TsaE, the tRNA threonylcarbamoyladenosine biosynthesis protein, was taken here from a gammaproteobacterium as the target of an 81-residue minibinder. The site comprised an exposed β-strand edge with its neighbouring loops and flanking helices.

Target sequence: MNPSIILEKEKDTIKLGRKIAELLPKKYCGWMILLEGELGVGKTTLARAILGEFGHKGAVPSPTYTLVEPYDFPDGIIYHIDLYRVISLNEIEFLGWSDLYSGLMIIEWAEKFPALVNEADILIKLNYYSHGRACQLISISKRGSEILKSFKHDFFDLK

Starting binder: SEEEIEEQLEEAEERLEEMFAEGDGPGVGIFQFPLDDDNQVFIFYDVDDDDELSEDRREELIEFMLEMIREALELIYRRRQ

Folding the sequences together gives this model.
Amino acid sequence: MNPSIILEKEKDTIKLGRKIAELLPKKYCGWMILLEGELGVGKTTLARAILGEFGHKGAVPSPTYTLVEPYDFPDGIIYHIDLYRVISLNEIEFLGWSDLYSGLMIIEWAEKFPALVNEADILIKLNYYSHGRACQLISISKRGSEILKSFKHDFFDLK
Amino acid sequence: SEEEIEEQLEEAEERLEEMFAEGDGPGVGIFQFPLDDDNQVFIFYDVDDDDELSEDRREELIEFMLEMIREALELIYRRRQ
């Protein structure tokens, strides 16, 4: 693995997260973004970039052990969720899952519970492959698709 | 259906081959592909600059991207059930 490439890829992940945040509606309560990928691939970096673009200034620790981290903003709340340690959906109910729909949910390790796709707006998969990295943005809902239509032009033009 | 997915994958492969035939080498790229009338996938890829993009590596990247597209199609079609 080339260390300089790792640093460049982190910057690209940050750019992607900021762009996603720019495209989200001002009224984002109830939106669900799923983040999938192996450990260390950049999911928390992506979540941190989204939160930073909304105005969060402090640390964004991985919520692997806390499970849910709320972040308050003028237009609403964003929940950063990590399902890595969750064994069953019943455990999610103890987290107050139904209350989380009042905000934007950014969910790491969502692939552990495939049924979550049915509720999602956007699915983001981060992958390594032998000679680089790839990131998939998949629209799941109509509103998710609408914001991704403009993504292609803006992101490409910034490079 | 599985036949619809295979037809879409054949179309995706043709577009990927055209895209890489137009490019001079590895780099950062974006590939967009429609999954159905309402849904789409964007694939952002980043290939190491230190390596030449040989024909074998191009084929490997295309196969990798096709598998990602297959997974996305299967996900959308399963959701319809």

All structures and outcomes below were computed rather than measured, and remain unverified predictions. The binder laid its second strand along target residues Arg133 to Ser139, with its second helix alongside. Each variant was compared with the baseline, the best design up to that point. Throughout, edited residues belong to the binder and their contact partners to the target.

The first variant, F44L+L61I, changed strand residue Phe44, which lay against Leu16, Cys135, Leu137, Phe151 and Phe155, and helix residue Leu61, which rested on Tyr129. The predicted association seemed to hold, and the baseline was retained. Leu44 kept the backbone hydrogen bond to Cys135 and much of the packing, while Ile61 only grazed Tyr129. A smaller hydrophobe apparently sufficed at position 44.

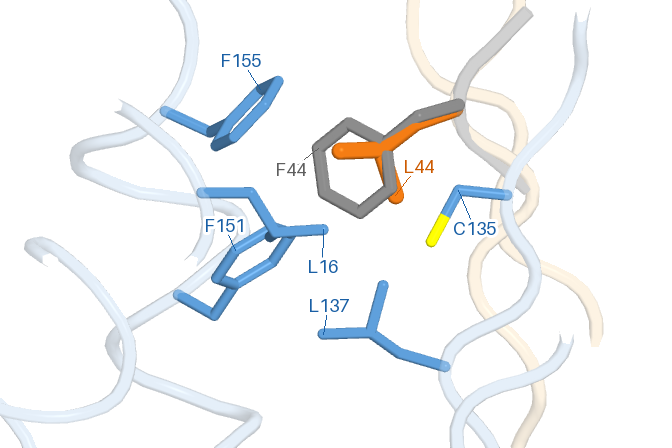
F44L beside target Leu16, Cys135, Leu137, Phe151 and Phe155, with the old side chain gray, the new one orange and target residues blue. Each close-up shows one of several predicted models, with close polar atoms joined by dashes; the text counts only contacts that most of the models share.

Q40I+R57A replaced Gln40, hydrogen-bonded through the backbone to Ser139, and helix residue Arg57, which lay on His131. Predicted binding moved upward, and both edits entered the baseline. Ile40 preserved the strand pairing and reached Leu148, whereas Ala57 had no stable partner. Elsewhere, binder Asn39 bonded to the backbone of Ser139 and Ile140, and binder Asp48 formed a salt bridge with Lys9. A strand-favouring hydrophobe beside Leu148 plausibly helped, although the edits were not separated.

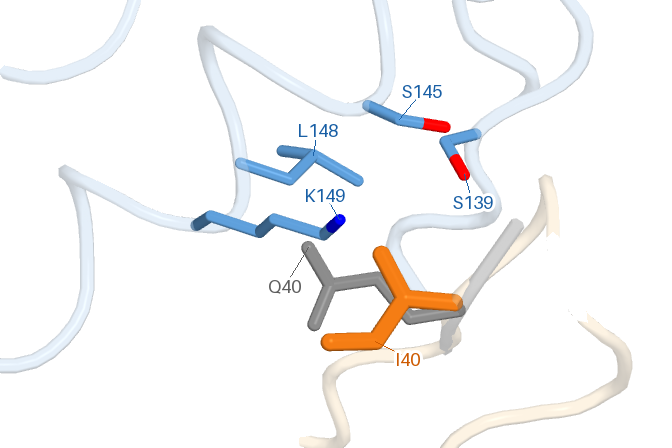
Q40I with target Ser139, Ser145, Leu148 and Lys149.

Q32V+M68E altered Gln32, a first-strand residue that brushed Lys152, and Met68, which covered Ala134 and Gln136 from the helix. Modelled recognition of the target was poorer than in the baseline. Val32 packed on Lys152, and Glu68 gained a salt bridge to Lys125 but left Ala134. The ion pair may not have repaid the loss of nonpolar cover over the target strand.

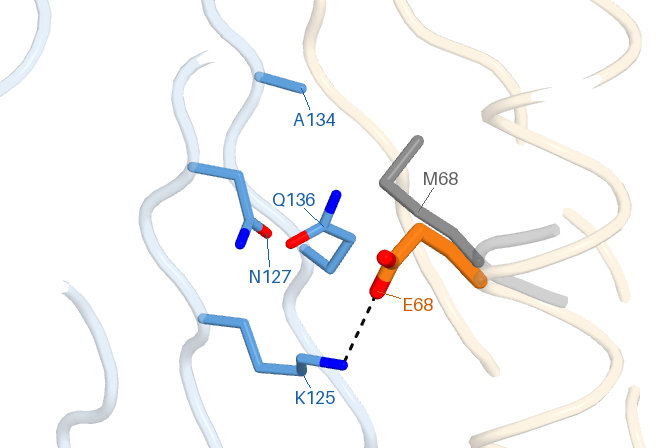
M68E with target Lys125, Asn127, Ala134 and Gln136.

I43Q+E60S changed strand residue Ile43, in light contact with Ala134, Cys135 and Gln136, and helix residue Glu60, hydrogen-bonded to Ser130 and His131. With these in place, the target was predicted to be engaged far worse than by the baseline. No reliable pose emerged. Ile43 may have supported the binder's own fold, and serine may have been too short to reach the target loop.

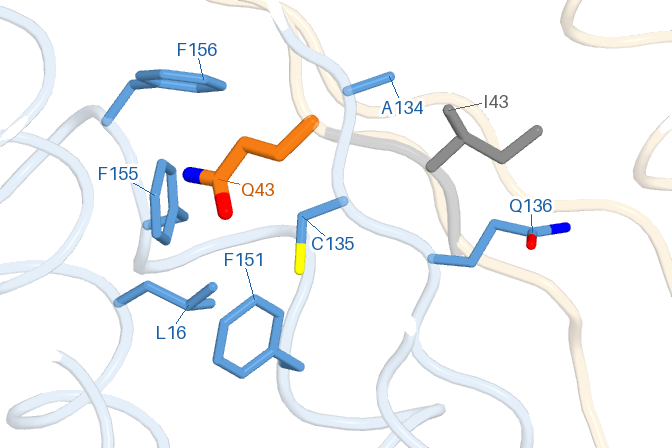
I43Q, laid onto the earlier design's pose, with target Leu16, Ala134, Cys135, Gln136, Phe151, Phe155 and Phe156.

D48N+D51A removed two loop charges. Asp48 had paired with Lys9 and bonded to the His131 backbone, and Asp51 had hydrogen-bonded to His131. The variant was expected to prove an inferior binder. Asn48 kept the backbone pairing but offered Lys9 only a neutral hydrogen bond, and Ala51 lost contact. Either the salt bridge or the extra hold on His131 could have mattered.

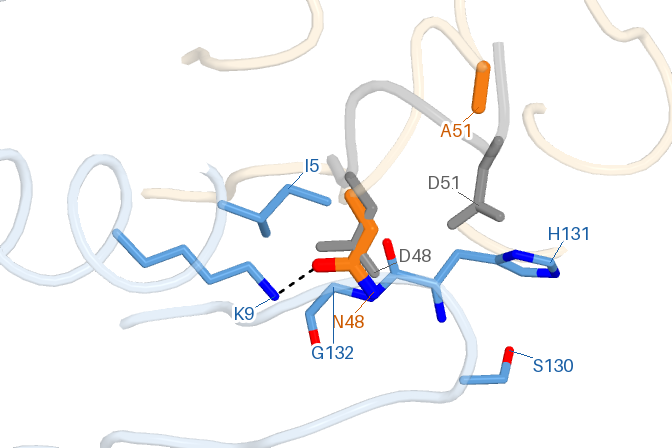
D48N+D51A with target Ile5, Lys9, Ser130, His131 and Gly132.

F44M+D46Q targeted Phe44, now against Asp12, Cys135 and Phe156, and its strand neighbour Asp46, backbone-paired with Arg133 but close to the like charge of Asp12. The edits were computed to destabilize the complex. Both backbone pairings survived, Met44 packed on Cys135 and Phe155, and Gln46 removed the repulsion. Flexible methionine may have fitted less well than phenylalanine or leucine, or the acid may have been useful near Lys9 and Arg133.

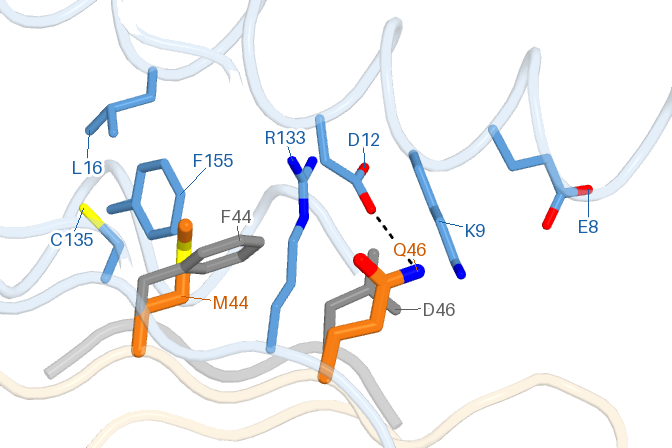
F44M+D46Q with target Glu8, Lys9, Asp12, Leu16, Arg133, Cys135 and Phe155.

Q32E+D49N returned to Gln32, at the fringe of Lys152, and changed loop residue Asp49, which had no persistent partner. The modelled association seemed to hold, leaving the baseline in place. Glu32 formed a salt bridge with Lys152 and Asn49 skimmed Ile5, while binder Asp51 lost its bond to His131. A peripheral ion pair, competing with water, probably offered little net benefit.

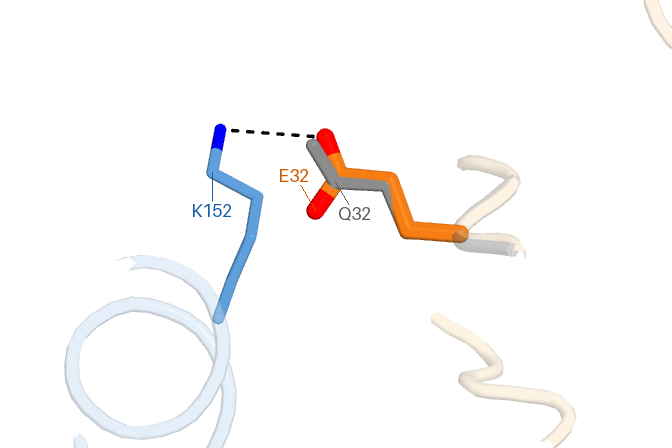
Q32E with target Lys152.

E60D+A72L shortened Glu60, the partner of Ser130 and His131, and enlarged helix residue Ala72, which sat against Ile138. Predicted binding moved sharply downward, and the binder could not be placed with confidence. Leucine may have crowded Ile138, or aspartate, shorter and less suited to a helix, may have failed to reach the loop.

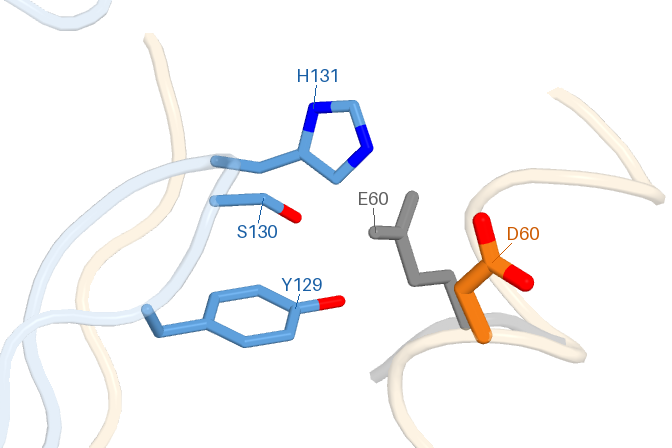
E60D with target Tyr129, Ser130 and His131.

D49P+E60N combined proline at the non-contacting Asp49 with another replacement of the loop-bound Glu60. Computed recognition was much poorer than in the baseline. Pro49 made no lasting contact, and Asn60 only grazed Tyr129. Binder Asp48 lost its bonds to Lys9 and His131, and binder Asp51 also released His131. Proline may have distorted the binder loop, although a short residue at position 60 was again a candidate cause.

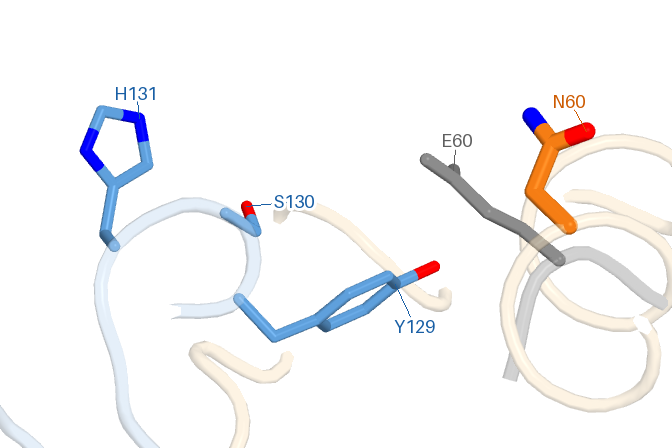
E60N with target Tyr129, Ser130 and His131.

F42V+E60K changed Phe42, backbone-paired with Leu137 and resting on Leu148, and reversed the charge of Glu60 beside Ser130 and His131. The target was predicted to be engaged better than by the baseline, and both edits were carried forward. Val42 kept those contacts and added Phe151, while Lys60 lay against His131 without the former hydrogen bonds. Valine's strand preference may have helped, and reach seemed more relevant than negative charge at position 60.

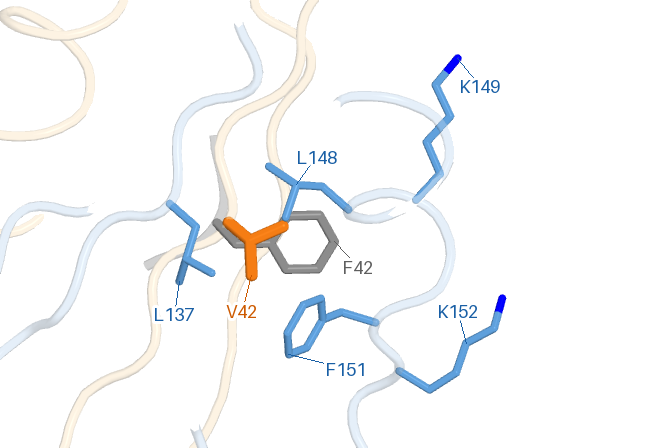
F42V with target Leu137, Leu148, Lys149, Phe151 and Lys152.

L35F+D49E enlarged first-strand Leu35, which scarcely met Ile138, and the still unpartnered Asp49. This variant was expected to be a markedly inferior binder. Neither new residue made steady contact, and binder Asn39, Val41 and Val42 lost contacts with Ile140, Ile138 and Leu148, respectively. The bulkier ring may have displaced that end of the binder's sheet.

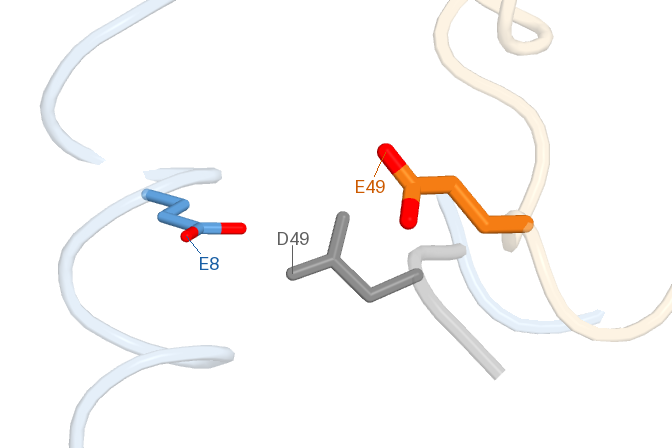
D49E with target Glu8.

I40P+K60E replaced Ile40, bonded to Ser139 and packed on Ser145, Leu148 and Lys149, and reverted Lys60, which lay on His131. The edits were predicted to destabilize the complex greatly. Glu60 recovered its hydrogen bonds, and Pro40 still touched Leu148 and Lys149 but lost the bonds to Ser139. Since glutamate had served in earlier baselines, the likelier cause was proline, which lacks the amide hydrogen needed for strand pairing.

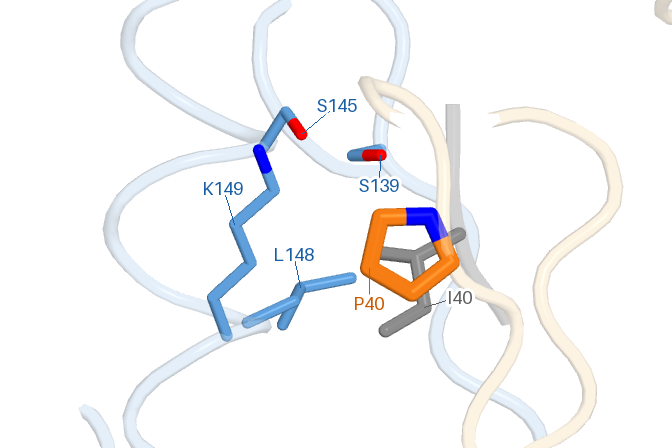
I40P with target Ser139, Ser145, Leu148 and Lys149.

I43L+R79M changed Ile43, lightly touching the target strand, and Arg79, which hydrogen-bonded to Asn118 from the end of the helix. The modelled association seemed to deteriorate severely. Leu43 packed on Gln136, and Met79 traded the hydrogen bond for packing on Val117 and Ile140, but binder Asp48 and Lys60 lost contacts with His131. The local changes did not readily explain this distant loss, though both replacements of Ile43 had removed a β-branched residue from the pairing strand.

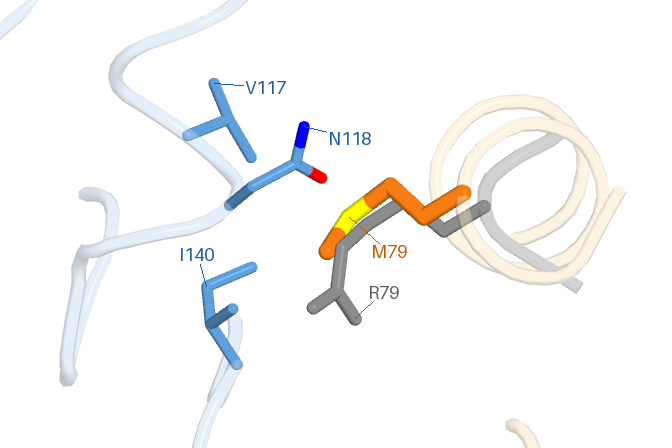
R79M with target Val117, Asn118 and Ile140.

F31Q+I40Y altered first-strand Phe31, which had no regular target contact, and Ile40, seated between Ser139 and the helix bearing Leu148. Predicted binding went steeply downward, with no dependable pose. Tyrosine may have been too large for that space, or removing Phe31 may have weakened the binder's core.

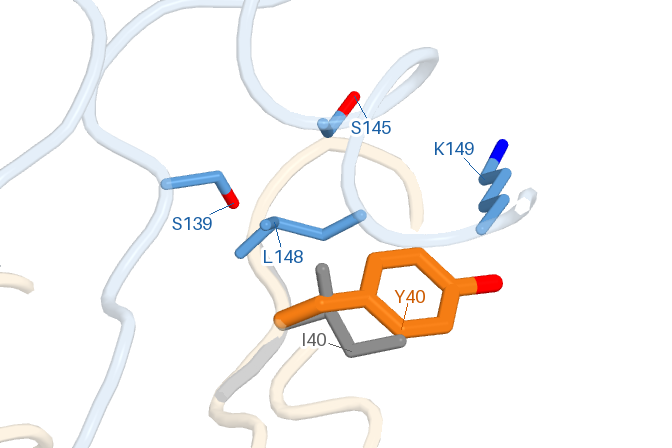
I40Y with target Ser139, Ser145, Leu148 and Lys149.

N39H+F64V replaced strand residue Asn39, bonded to the backbone of Ser139 and Ile140, and helix residue Phe64, which spanned Asn127, Tyr129 and Ala134. Computed recognition improved over the baseline, and both edits were adopted. His39 kept the bond to Ile140 and also packed against it, while Val64 retained only Tyr129. Binder Val42, Val47 and Lys60 gained packing on Leu137, His131 and Tyr129, respectively, although binder Val41 and Met68 loosened their hold on Gln136. The smaller residue may have let the helix settle differently, or the histidine ring may have supplied the gain.

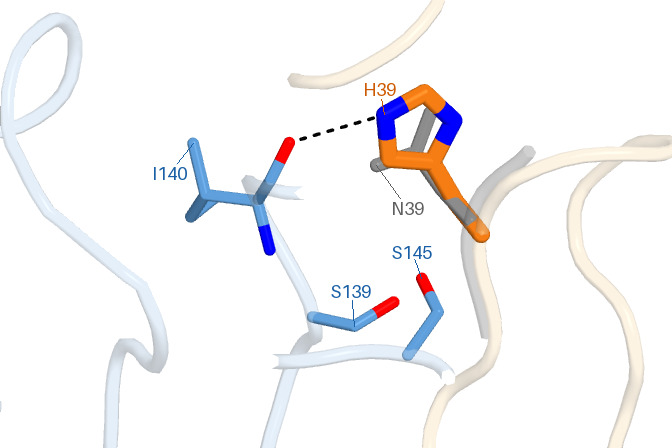
N39H with target Ser139, Ile140 and Ser145.

V42F+M68E restored phenylalanine in place of Val42, which touched Leu137, Leu148 and Phe151, and charged Met68, which covered Asn127, Ala134 and Gln136. The target was predicted to be engaged far worse than by the baseline, and no credible pose was found. Phe42 had been accommodated earlier, so suspicion fell on Glu68, present in a second unfavourable variant, although the ring may also have suited the remodelled interface less well.

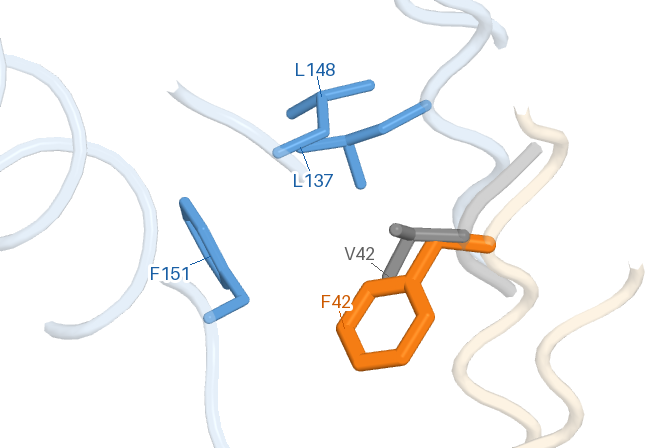
V42F with target Leu137, Leu148 and Phe151.

The best design overall therefore carried N39H+I40 packing from the combined edits N39H+Q40I+F42V+R57A+E60K+F64V. It was predicted to bind far better than the starting design, with a confidently modelled interface.

Final binder: SEEEIEEQLEEAEERLEEMFAEGDGPGVGIFQFPLDDDHIVVIFYDVDDDDELSEDAREKLIEVMLEMIREALELIYRRRQ

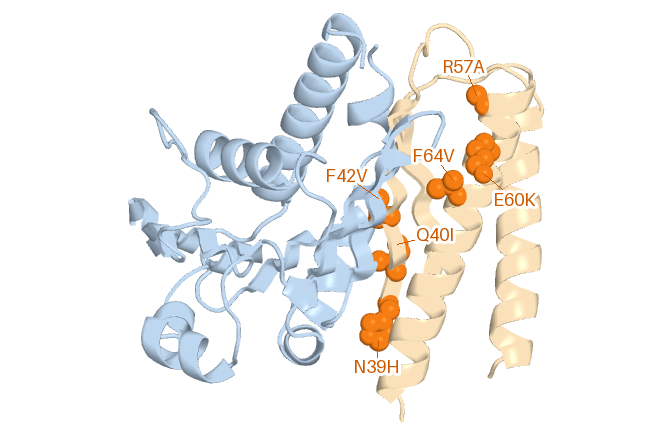
The final complex, with the target pale blue, the binder pale orange and side chains that differ from the start as orange spheres.

For this target, the predictions favoured an unbroken backbone pairing of binder positions 40, 42, 44, 46 and 48 with target Ser139, Leu137, Cys135, Arg133 and His131. The preferred side chains were compact, β-branched hydrophobes at 40 and 42 against target Leu148, phenylalanine or leucine at 44, and aspartates at 46 and 48 near target Arg133 and Lys9. Histidine at 39 suited target Ile140. On the binder helix, they favoured a long residue at 60 and valine at 64 beside the target's Tyr129–His131 loop, methionine at 68 over target Ala134, and alanine at 72 against target Ile138.

Because edits came in pairs, these preferences remained inferences. The features to avoid appeared to be proline or a large ring at binder position 40, short polar residues at 60, an acid at 68, and replacement of Ile43 or Phe31 despite their slight or absent target contact. Added salt bridges at the margin brought no predicted gain.